Target, a bacterial DUF1993 domain-containing protein: MLAGIIKHFDSRLNTLSQLLDQAASHFGNDDCLNLRLIDDMATLATQINFTCAQPQKLVQWLSGKDISGQDAEVVTSLAAAQDLISQTRKELTDVDSNTTSIPANKHLEFGSTLYADLSGEDYINDFLIPNFYFHFVTAYDILRANGVQIGKASYMAHLMDRVKETGK

Starting binder, a 70-residue miniprotein: GNVRLTRAEHRQLVAEAVAFAHLNGPFDESELRILIAEYIDKHAPDLAPDVYRRAKRDATFSYQRRYGRF

The two are predicted to dock like this:
Amino acid sequence: MLAGIIKHFDSRLNTLSQLLDQAASHFGNDDCLNLRLIDDMATLATQINFTCAQPQKLVQWLSGKDISGQDAEVVTSLAAAQDLISQTRKELTDVDSNTTSIPANKHLEFGSTLYADLSGEDYINDFLIPNFYFHFVTAYDILRANGVQIGKASYMAHLMDRVKETGK
Amino acid sequence: GNVRLTRAEHRQLVAEAVAFAHLNGPFDESELRILIAEYIDKHAPDLAPDVYRRAKRDATFSYQRRYGRF
Repeated sequence: MLAGIIKHFDSRLNTLSQLLDQAASHFGNDDCLNLRLIDDMATLATQINFTCAQPQKLVQWLSGKDISGQDAEVVTSLAAAQDLISQTRKELTDVDSNTTSIPANKHLEFGSTLYADLSGEDYINDFLIPNFYFHFVTAYDILRANGVQIGKASYMAHLMDRVKETGK
Repeated sequence: GNVRLTRAEHRQLVAEAVAFAHLNGPFDESELRILIAEYIDKHAPDLAPDVYRRAKRDATFSYQRRYGRF
């Protein structure tokens, strides 16, 4: 269901925004965007950009415009990262899930010699969502490893607002 | 910046940027270009603008030629 997929990405982007608020409070500057989990993995800034790229690819594909690979610049400040998240959330929520259908198929090209033909559901469930979480979790782990006071409850923020005390 | 590279230094930088990008698994040209730029920005931060643009262009072409696979 497209509405459920949109809500899923939107809520997790909200969580990413909250994690970056905590990063801003902890570090007090934008230098954290250059941190890496391991020396040969991409920076926090790139992890944030790639996290947002997956719902952006969804929106572009639903609109019939597959222009992936164009115009992406990596954020250079936490404020720009928040703007990117906010814009991605707006693009997602602007999709009219009542009149928009998931295309039946997605053709993915990987360079000039390799390709995959996926069903529309498999493109979402087996490519976009796993790739989204790879980068989202990596961003979380970079922050955690560098002293930001976050934990599993922070990562699961989409549920924690619904947690109640026994007897209330 | 104003830094220029010898042919050997250029070739080495390109090879290193390509290796970094491959390890990080880009799935489209935009991700590839971001990863290449990130490597060059870190390891050769003061390149003259024309040298910088050429390094990025050559690394992108080299990656696409070598690793057009899933």

The site combined a loop of the target (R36 and D39 to T43) with a helical surface bearing T46, F50 and K57, flanked by a second loop around A72. The binder met it with its first two helices and the loop between them. Nothing here rests on binding measurements; all structures and effects were predicted. Each candidate was built on, and compared with, the best design up to that point, called the parent.

The first candidate changed S to N at position 30 and K to S at position 42, both in the binder's second helix. Predicted binding was stronger. S30 had only grazed target G69, Q70 and A72, whereas N30 hydrogen-bonded to the backbone of Q70. K42 had held a positive charge near target R36, and S42 replaced that likely repulsion with a hydrogen bond. Either substitution could account for the gain, and both entered the parent.

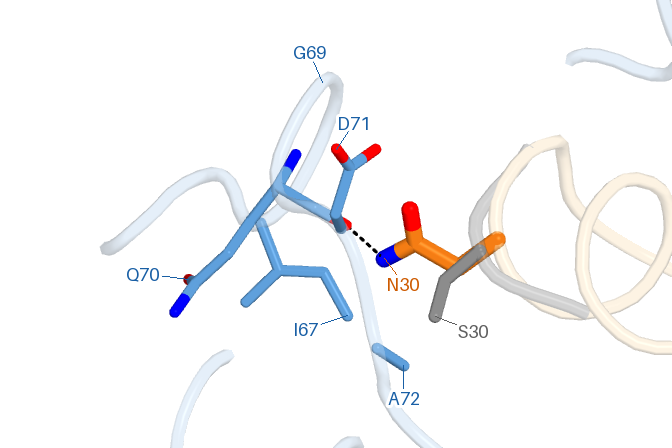
S to N at position 30 beside target G69, Q70 and A72, with the old side chain gray, the new one orange and target residues blue. Each close-up shows one of several predicted models, with close polar atoms joined by dashes; the text counts only contacts that most of the models share.

Next came E to A at position 31 and E to R at position 38, also in the second helix. The pair was strongly disfavored by the calculation, which found no reliable pose. In the parent, E31 lay against target F50 and formed a salt bridge with K57. E38 paired with target R36 and hydrogen-bonded to T43 and T46. Arginine there would face another positive charge, a plausible cause, though this candidate alone could not separate the substitutions.

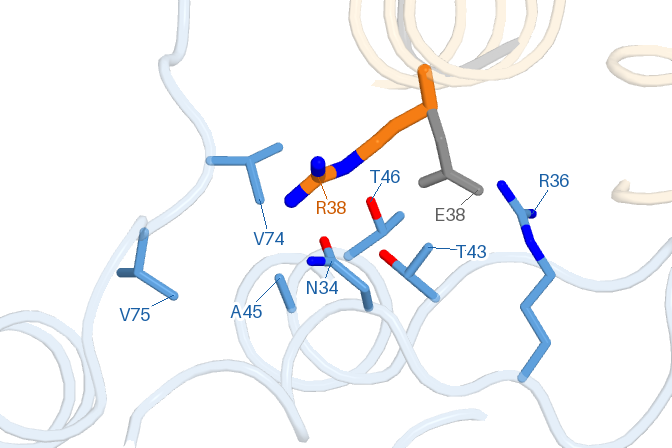
E to R at position 38, laid onto the parent's pose, near target R36, T43 and T46.

With F to Y at position 20, in the first helix, and N to E at position 30, predicted binding was weaker. Y20 kept the phenylalanine's contacts with target D40 and M41 and added a hydrogen bond to R36. E30 bonded to the backbone of target A72 instead of Q70 and rested against A72. These contacts did not explain the loss.

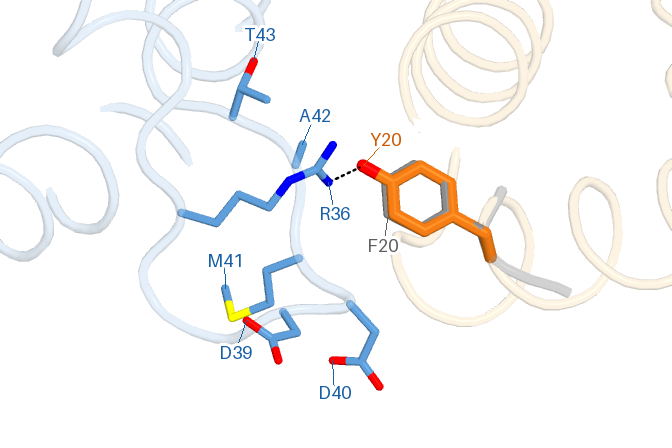
F to Y at position 20, with target R36, D40 and M41.

N to Y at position 24, in the first helix, was predicted to weaken binding greatly, and the binder could not be placed with confidence. N24 had hydrogen-bonded to the backbone of target D40 and A42 while touching M41. A small amide suits such a close approach to the main chain. The bulky ring probably could neither fit there nor reproduce those bonds.

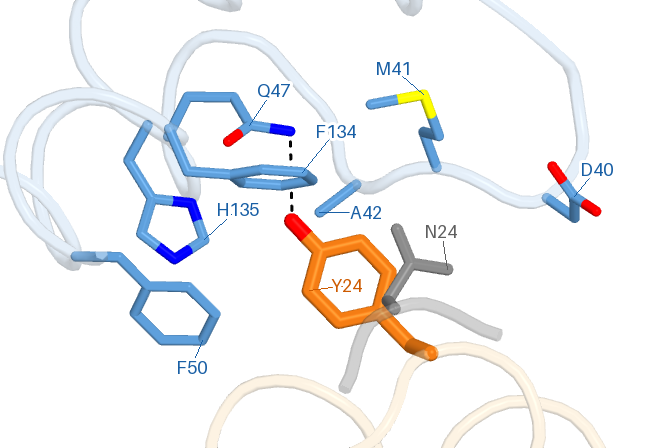
N to Y at position 24, with target D40, M41 and A42.

Another candidate combined L to T at position 23 with E to I at position 31. The calculation disfavored it heavily and gave no dependable pose. L23, in the first helix, had leaned on target D40, and E31 had contacted F50 and K57. Both replacements branch at the beta carbon, which helices tolerate less well, but the blame could not be assigned to either.

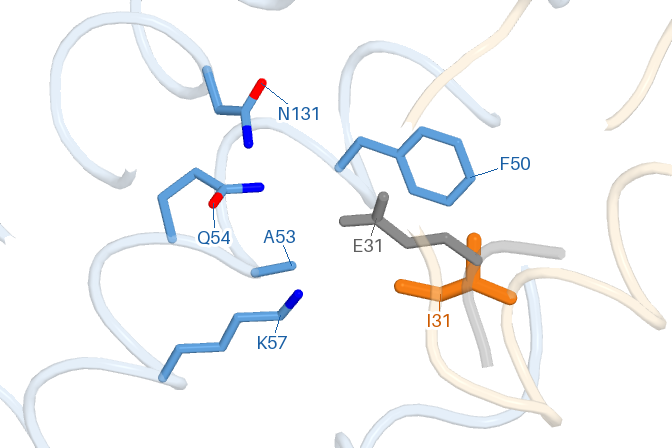
E to I at position 31, near target F50, Q54 and K57.

E to A at position 31, made alone, was predicted to strengthen binding. Alanine gave up the salt bridge to target K57 but still touched F50. Meanwhile F27, in the binder's connecting loop, left target F110 and settled against F50, A53 and K57. The short side chain apparently made room for that ring, which seemed worth more than the charge pair. This became the parent, and it pointed to R38 as the likely problem in the earlier candidate containing A31.

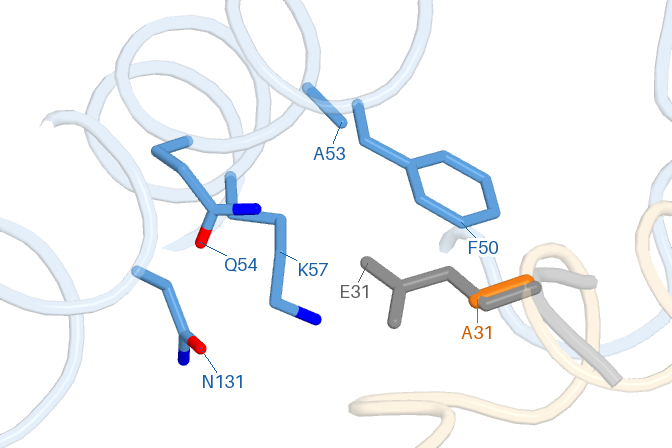
E to A at position 31, near target F50, A53 and K57.

The calculation favored the following candidate, E to D at position 38 with Y to F at position 63. D38 retained the salt bridge to target R36, the contacts with A42 and T43, and the hydrogen bonds to T43 and T46, and it added a backbone hydrogen bond with R36. Binder F20 now reached target A42, while N24 lost touch with M41. Position 63, in the third helix, had no lasting target contact as either residue. A closer fit of the shorter acid was the likelier explanation, although it was not tested alone. Both substitutions were carried forward.

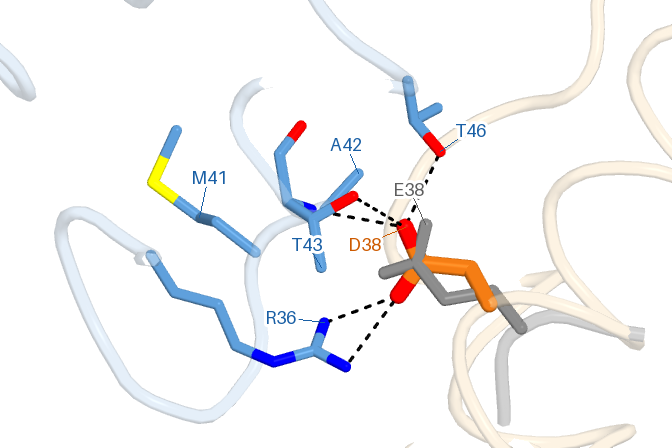
E to D at position 38, with target R36, A42, T43 and T46.

When F was changed to L at position 27, predicted binding was weaker. The phenylalanine had lain against target F50, A53, K57 and F127. Leucine kept only F127 of these and picked up F110. Being hydrophobic was evidently not enough, and the broad ring probably spanned this patch better.

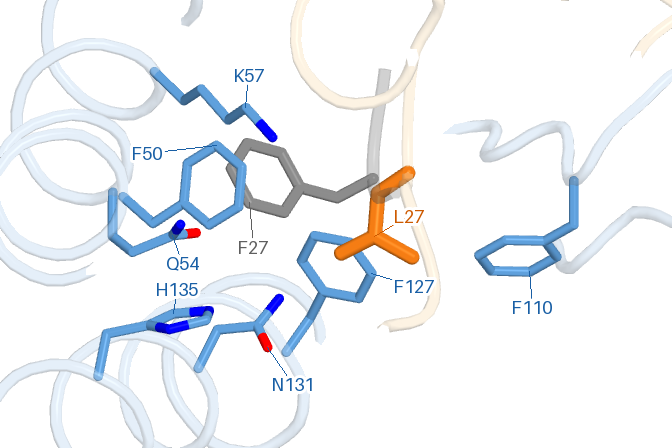
F to L at position 27, among target F50, K57, F110 and F127.

F to L at position 27 was then paired with D to R at position 41, and the calculation disfavored the result. L27 again touched target F110 and F127. In the second helix, where D41 had had no steady partner, R41 formed a salt bridge with target E73, while binder I34 lost contact with V74. The new charge pair did not rescue the leucine variant.

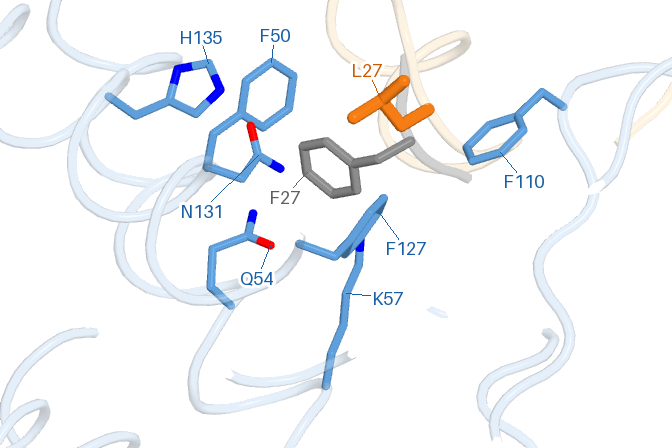
F to L at position 27 in the candidate also carrying R41, with target F50, F110 and F127.

D to G at position 38 made predicted binding much weaker. Glycine merely brushed target R36, losing the salt bridge and the hydrogen bonds to T43 and T46. Binder F20 also lost target A42 and I34 lost T46, although N24 regained M41. This single substitution suggested that the acid anchored the interface. Glycine may also have loosened the helix.

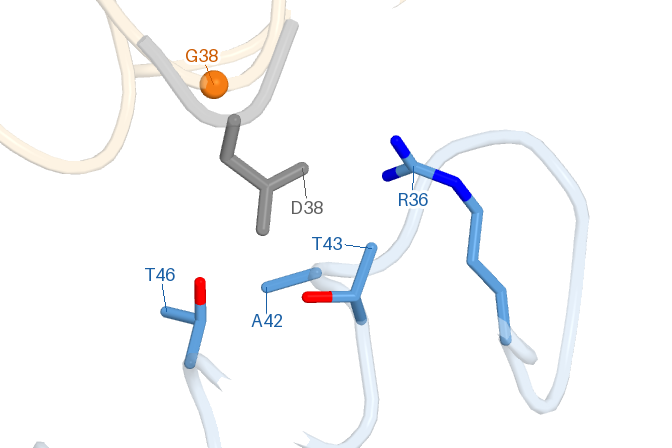
D to G at position 38, with target R36, T43 and T46.

F to A at position 20 was disfavored by the calculation. The ring had covered target D40, M41 and A42, whereas alanine scarcely reached D40. Binder L23 lost its contact with D40, N30 its bond to Q70 and D38 its backbone bond to R36. A new hydrogen bond from binder H43 to target D39 did not compensate. The ring seemed to help seat the binder along the whole site.

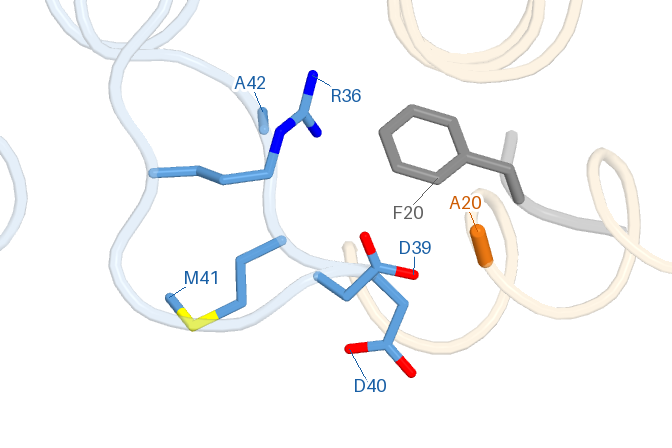
F to A at position 20, with target D39, D40, M41 and A42.

For F to W at position 20 together with D to F at position 38, predicted binding was far weaker and no trustworthy pose emerged. Phenylalanine could supply none of the acid's side-chain bonds to target R36, T43 and T46, which may have been enough to explain the result. Whether tryptophan could fit over target D40 to A42 remained unknown.

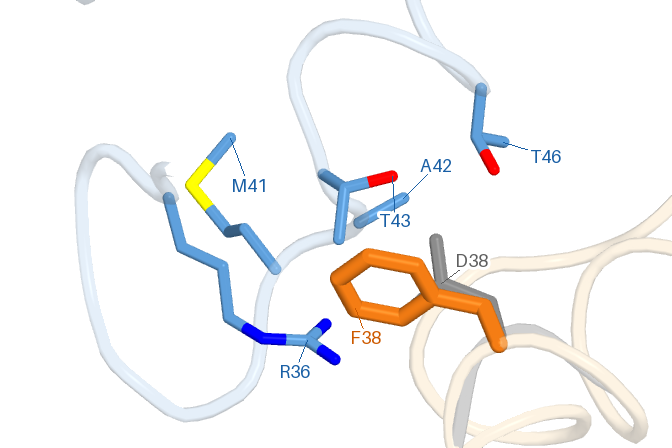
D to F at position 38, laid onto the parent's pose, near target R36, T43 and T46.

F to T at position 70, the binder's C-terminal residue, was predicted to weaken binding. F70 had only skimmed target E109 and G111, while T70 rested on T113. Elsewhere, binder F27 left target F50, A53 and K57 for F110. That rearrangement may have mattered more than the local change, though the contacts did not show how the two were linked.

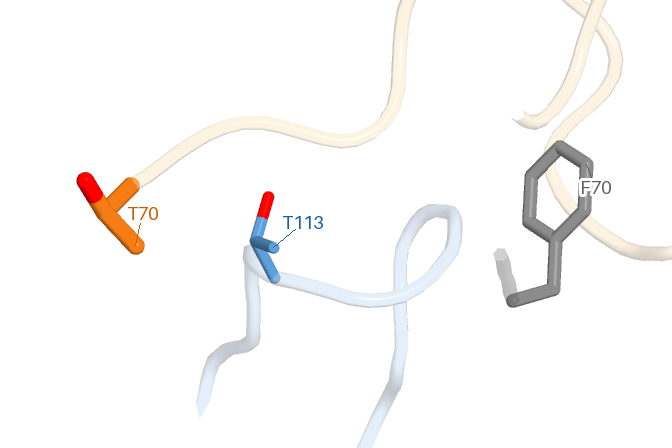
F to T at position 70 near target T113, with the parent laid onto the new pose.

Predicted binding was weaker after F to S at position 27. Serine hydrogen-bonded to target K57 and still touched F127, but it lost F50 and A53, and binder N30 lost its bond to Q70. As with leucine, the likely cost was poorer coverage of the nonpolar patch, which a polar contact did not repay.

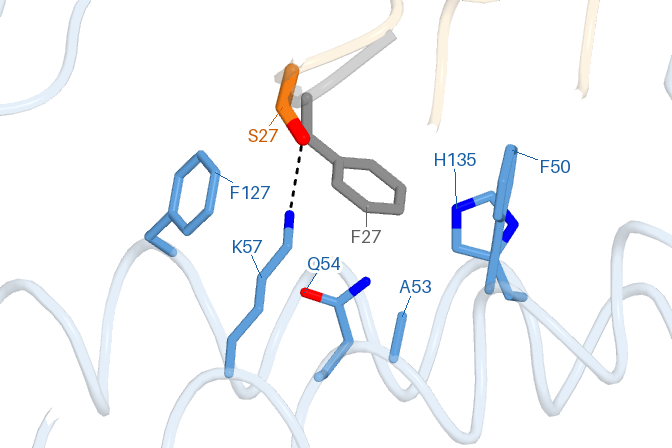
F to S at position 27, with target F50, A53, K57 and F127.

A candidate with F to Y at position 20 and I to L at position 34 was disfavored by the calculation. Y20 hydrogen-bonded to target R36 and the backbone of M41 but no longer touched A42. In the second helix, I34 had nestled among target T46, F50, A72 and V74; leucine kept F50 and V74 and traded the others for E73. The bond from binder N30 to Q70 also disappeared. Tyrosine had again added hydrogen bonding without a net gain, but its own effect was never isolated.

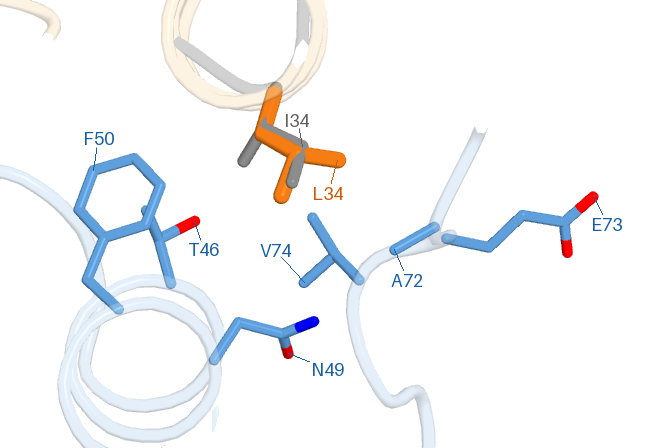
I to L at position 34, among target T46, F50, A72, E73 and V74.

N to A at position 24 with D to R at position 28 was predicted to weaken binding severely, and the pose was uncertain. Alanine removed the amide that bonded to the backbone of target D40. In the connecting loop, arginine put a positive charge where D28 had formed a salt bridge with target K57. Either could have been responsible.

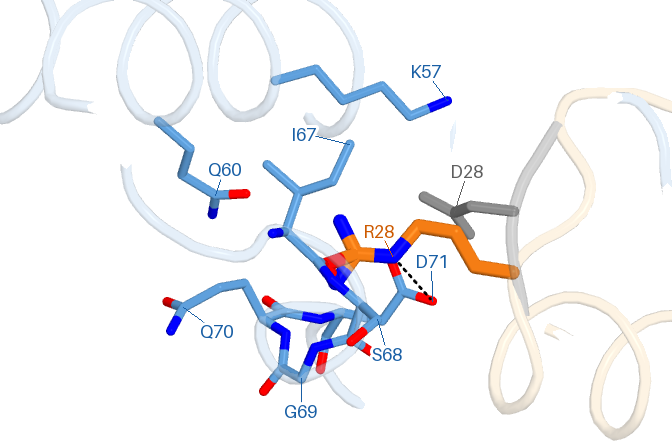
D to R at position 28, near target K57, Q60 and Q70.

With A to P at position 31, predicted binding was weaker. Proline still touched target F50, but the binder shifted, and its F27 moved from F50, A53 and K57 to F110. Proline's constrained backbone may have altered the start of the second helix, undoing the arrangement that alanine allowed.

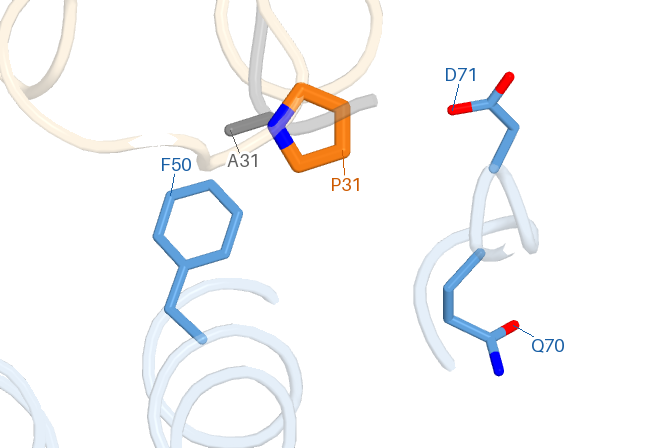
A to P at position 31, with target F50, Q70 and D71.

F to K at position 20 was strongly disfavored by the calculation. Lysine lay against target D40 without forming a salt bridge and lost M41 and A42. Binder F27 again abandoned F50, A53 and K57 for F110. New hydrogen bonds from binder N30 to the backbone of target A72, and between the backbones of binder R69 and target S112, did not offset this. A flexible, charged chain seemed a poor replacement for the flat ring, and nearby target R36 may have repelled it.

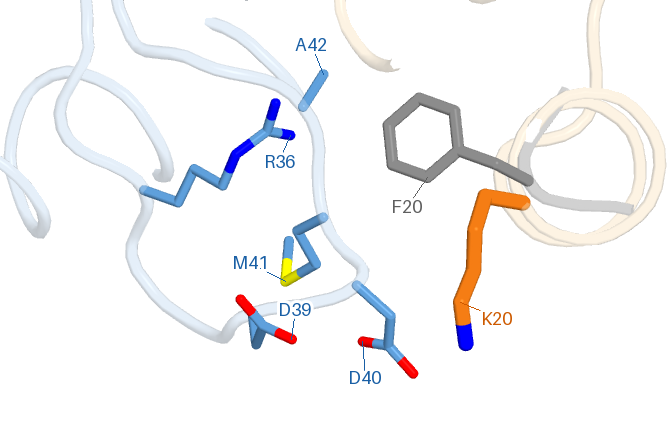
F to K at position 20, with target R36, D40, M41 and A42.

The best design overall was the parent carrying N30, A31, D38, S42 and F63: GNVRLTRAEHRQLVAEAVAFAHLNGPFDENALRILIADYIDSHAPDLAPDVYRRAKRDATFSFQRRYGRF

Its predicted binding was much stronger than that of the starting binder, and its interface was modelled with confidence.

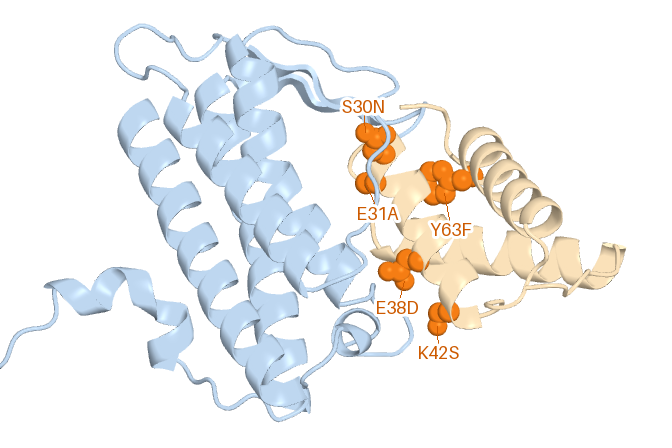
The final complex, with the target pale blue, the binder pale orange and side chains that differ from the start as orange spheres.

At the target's R36 loop, the predictions favored an acid at binder position 38, aspartate in the best design, to pair with R36 and hydrogen-bond to T43 and T46. They also favored phenylalanine at position 20 to cover D40 to A42, and asparagine at position 24 to meet that loop's backbone. On the helical surface, they favored phenylalanine at position 27 against target F50, A53, K57 and F127, with a small alanine at position 31 apparently leaving it room. Binder L23, I34 and L35 added packing, D28 paired with target K57, and N30 and S42 supplied hydrogen bonds, though none of these was tested alone.

The calculations argued against removing the acid at position 38, replacing either ring with a smaller or charged side chain, and placing tyrosine at position 24 or proline at position 31. Positive charge facing target R36 or K57 also looked unfavorable, and even the peripheral F70 was better kept than changed to threonine. Extra hydrogen bonds or salt bridges did not improve predicted binding when they came with a loss of aromatic packing.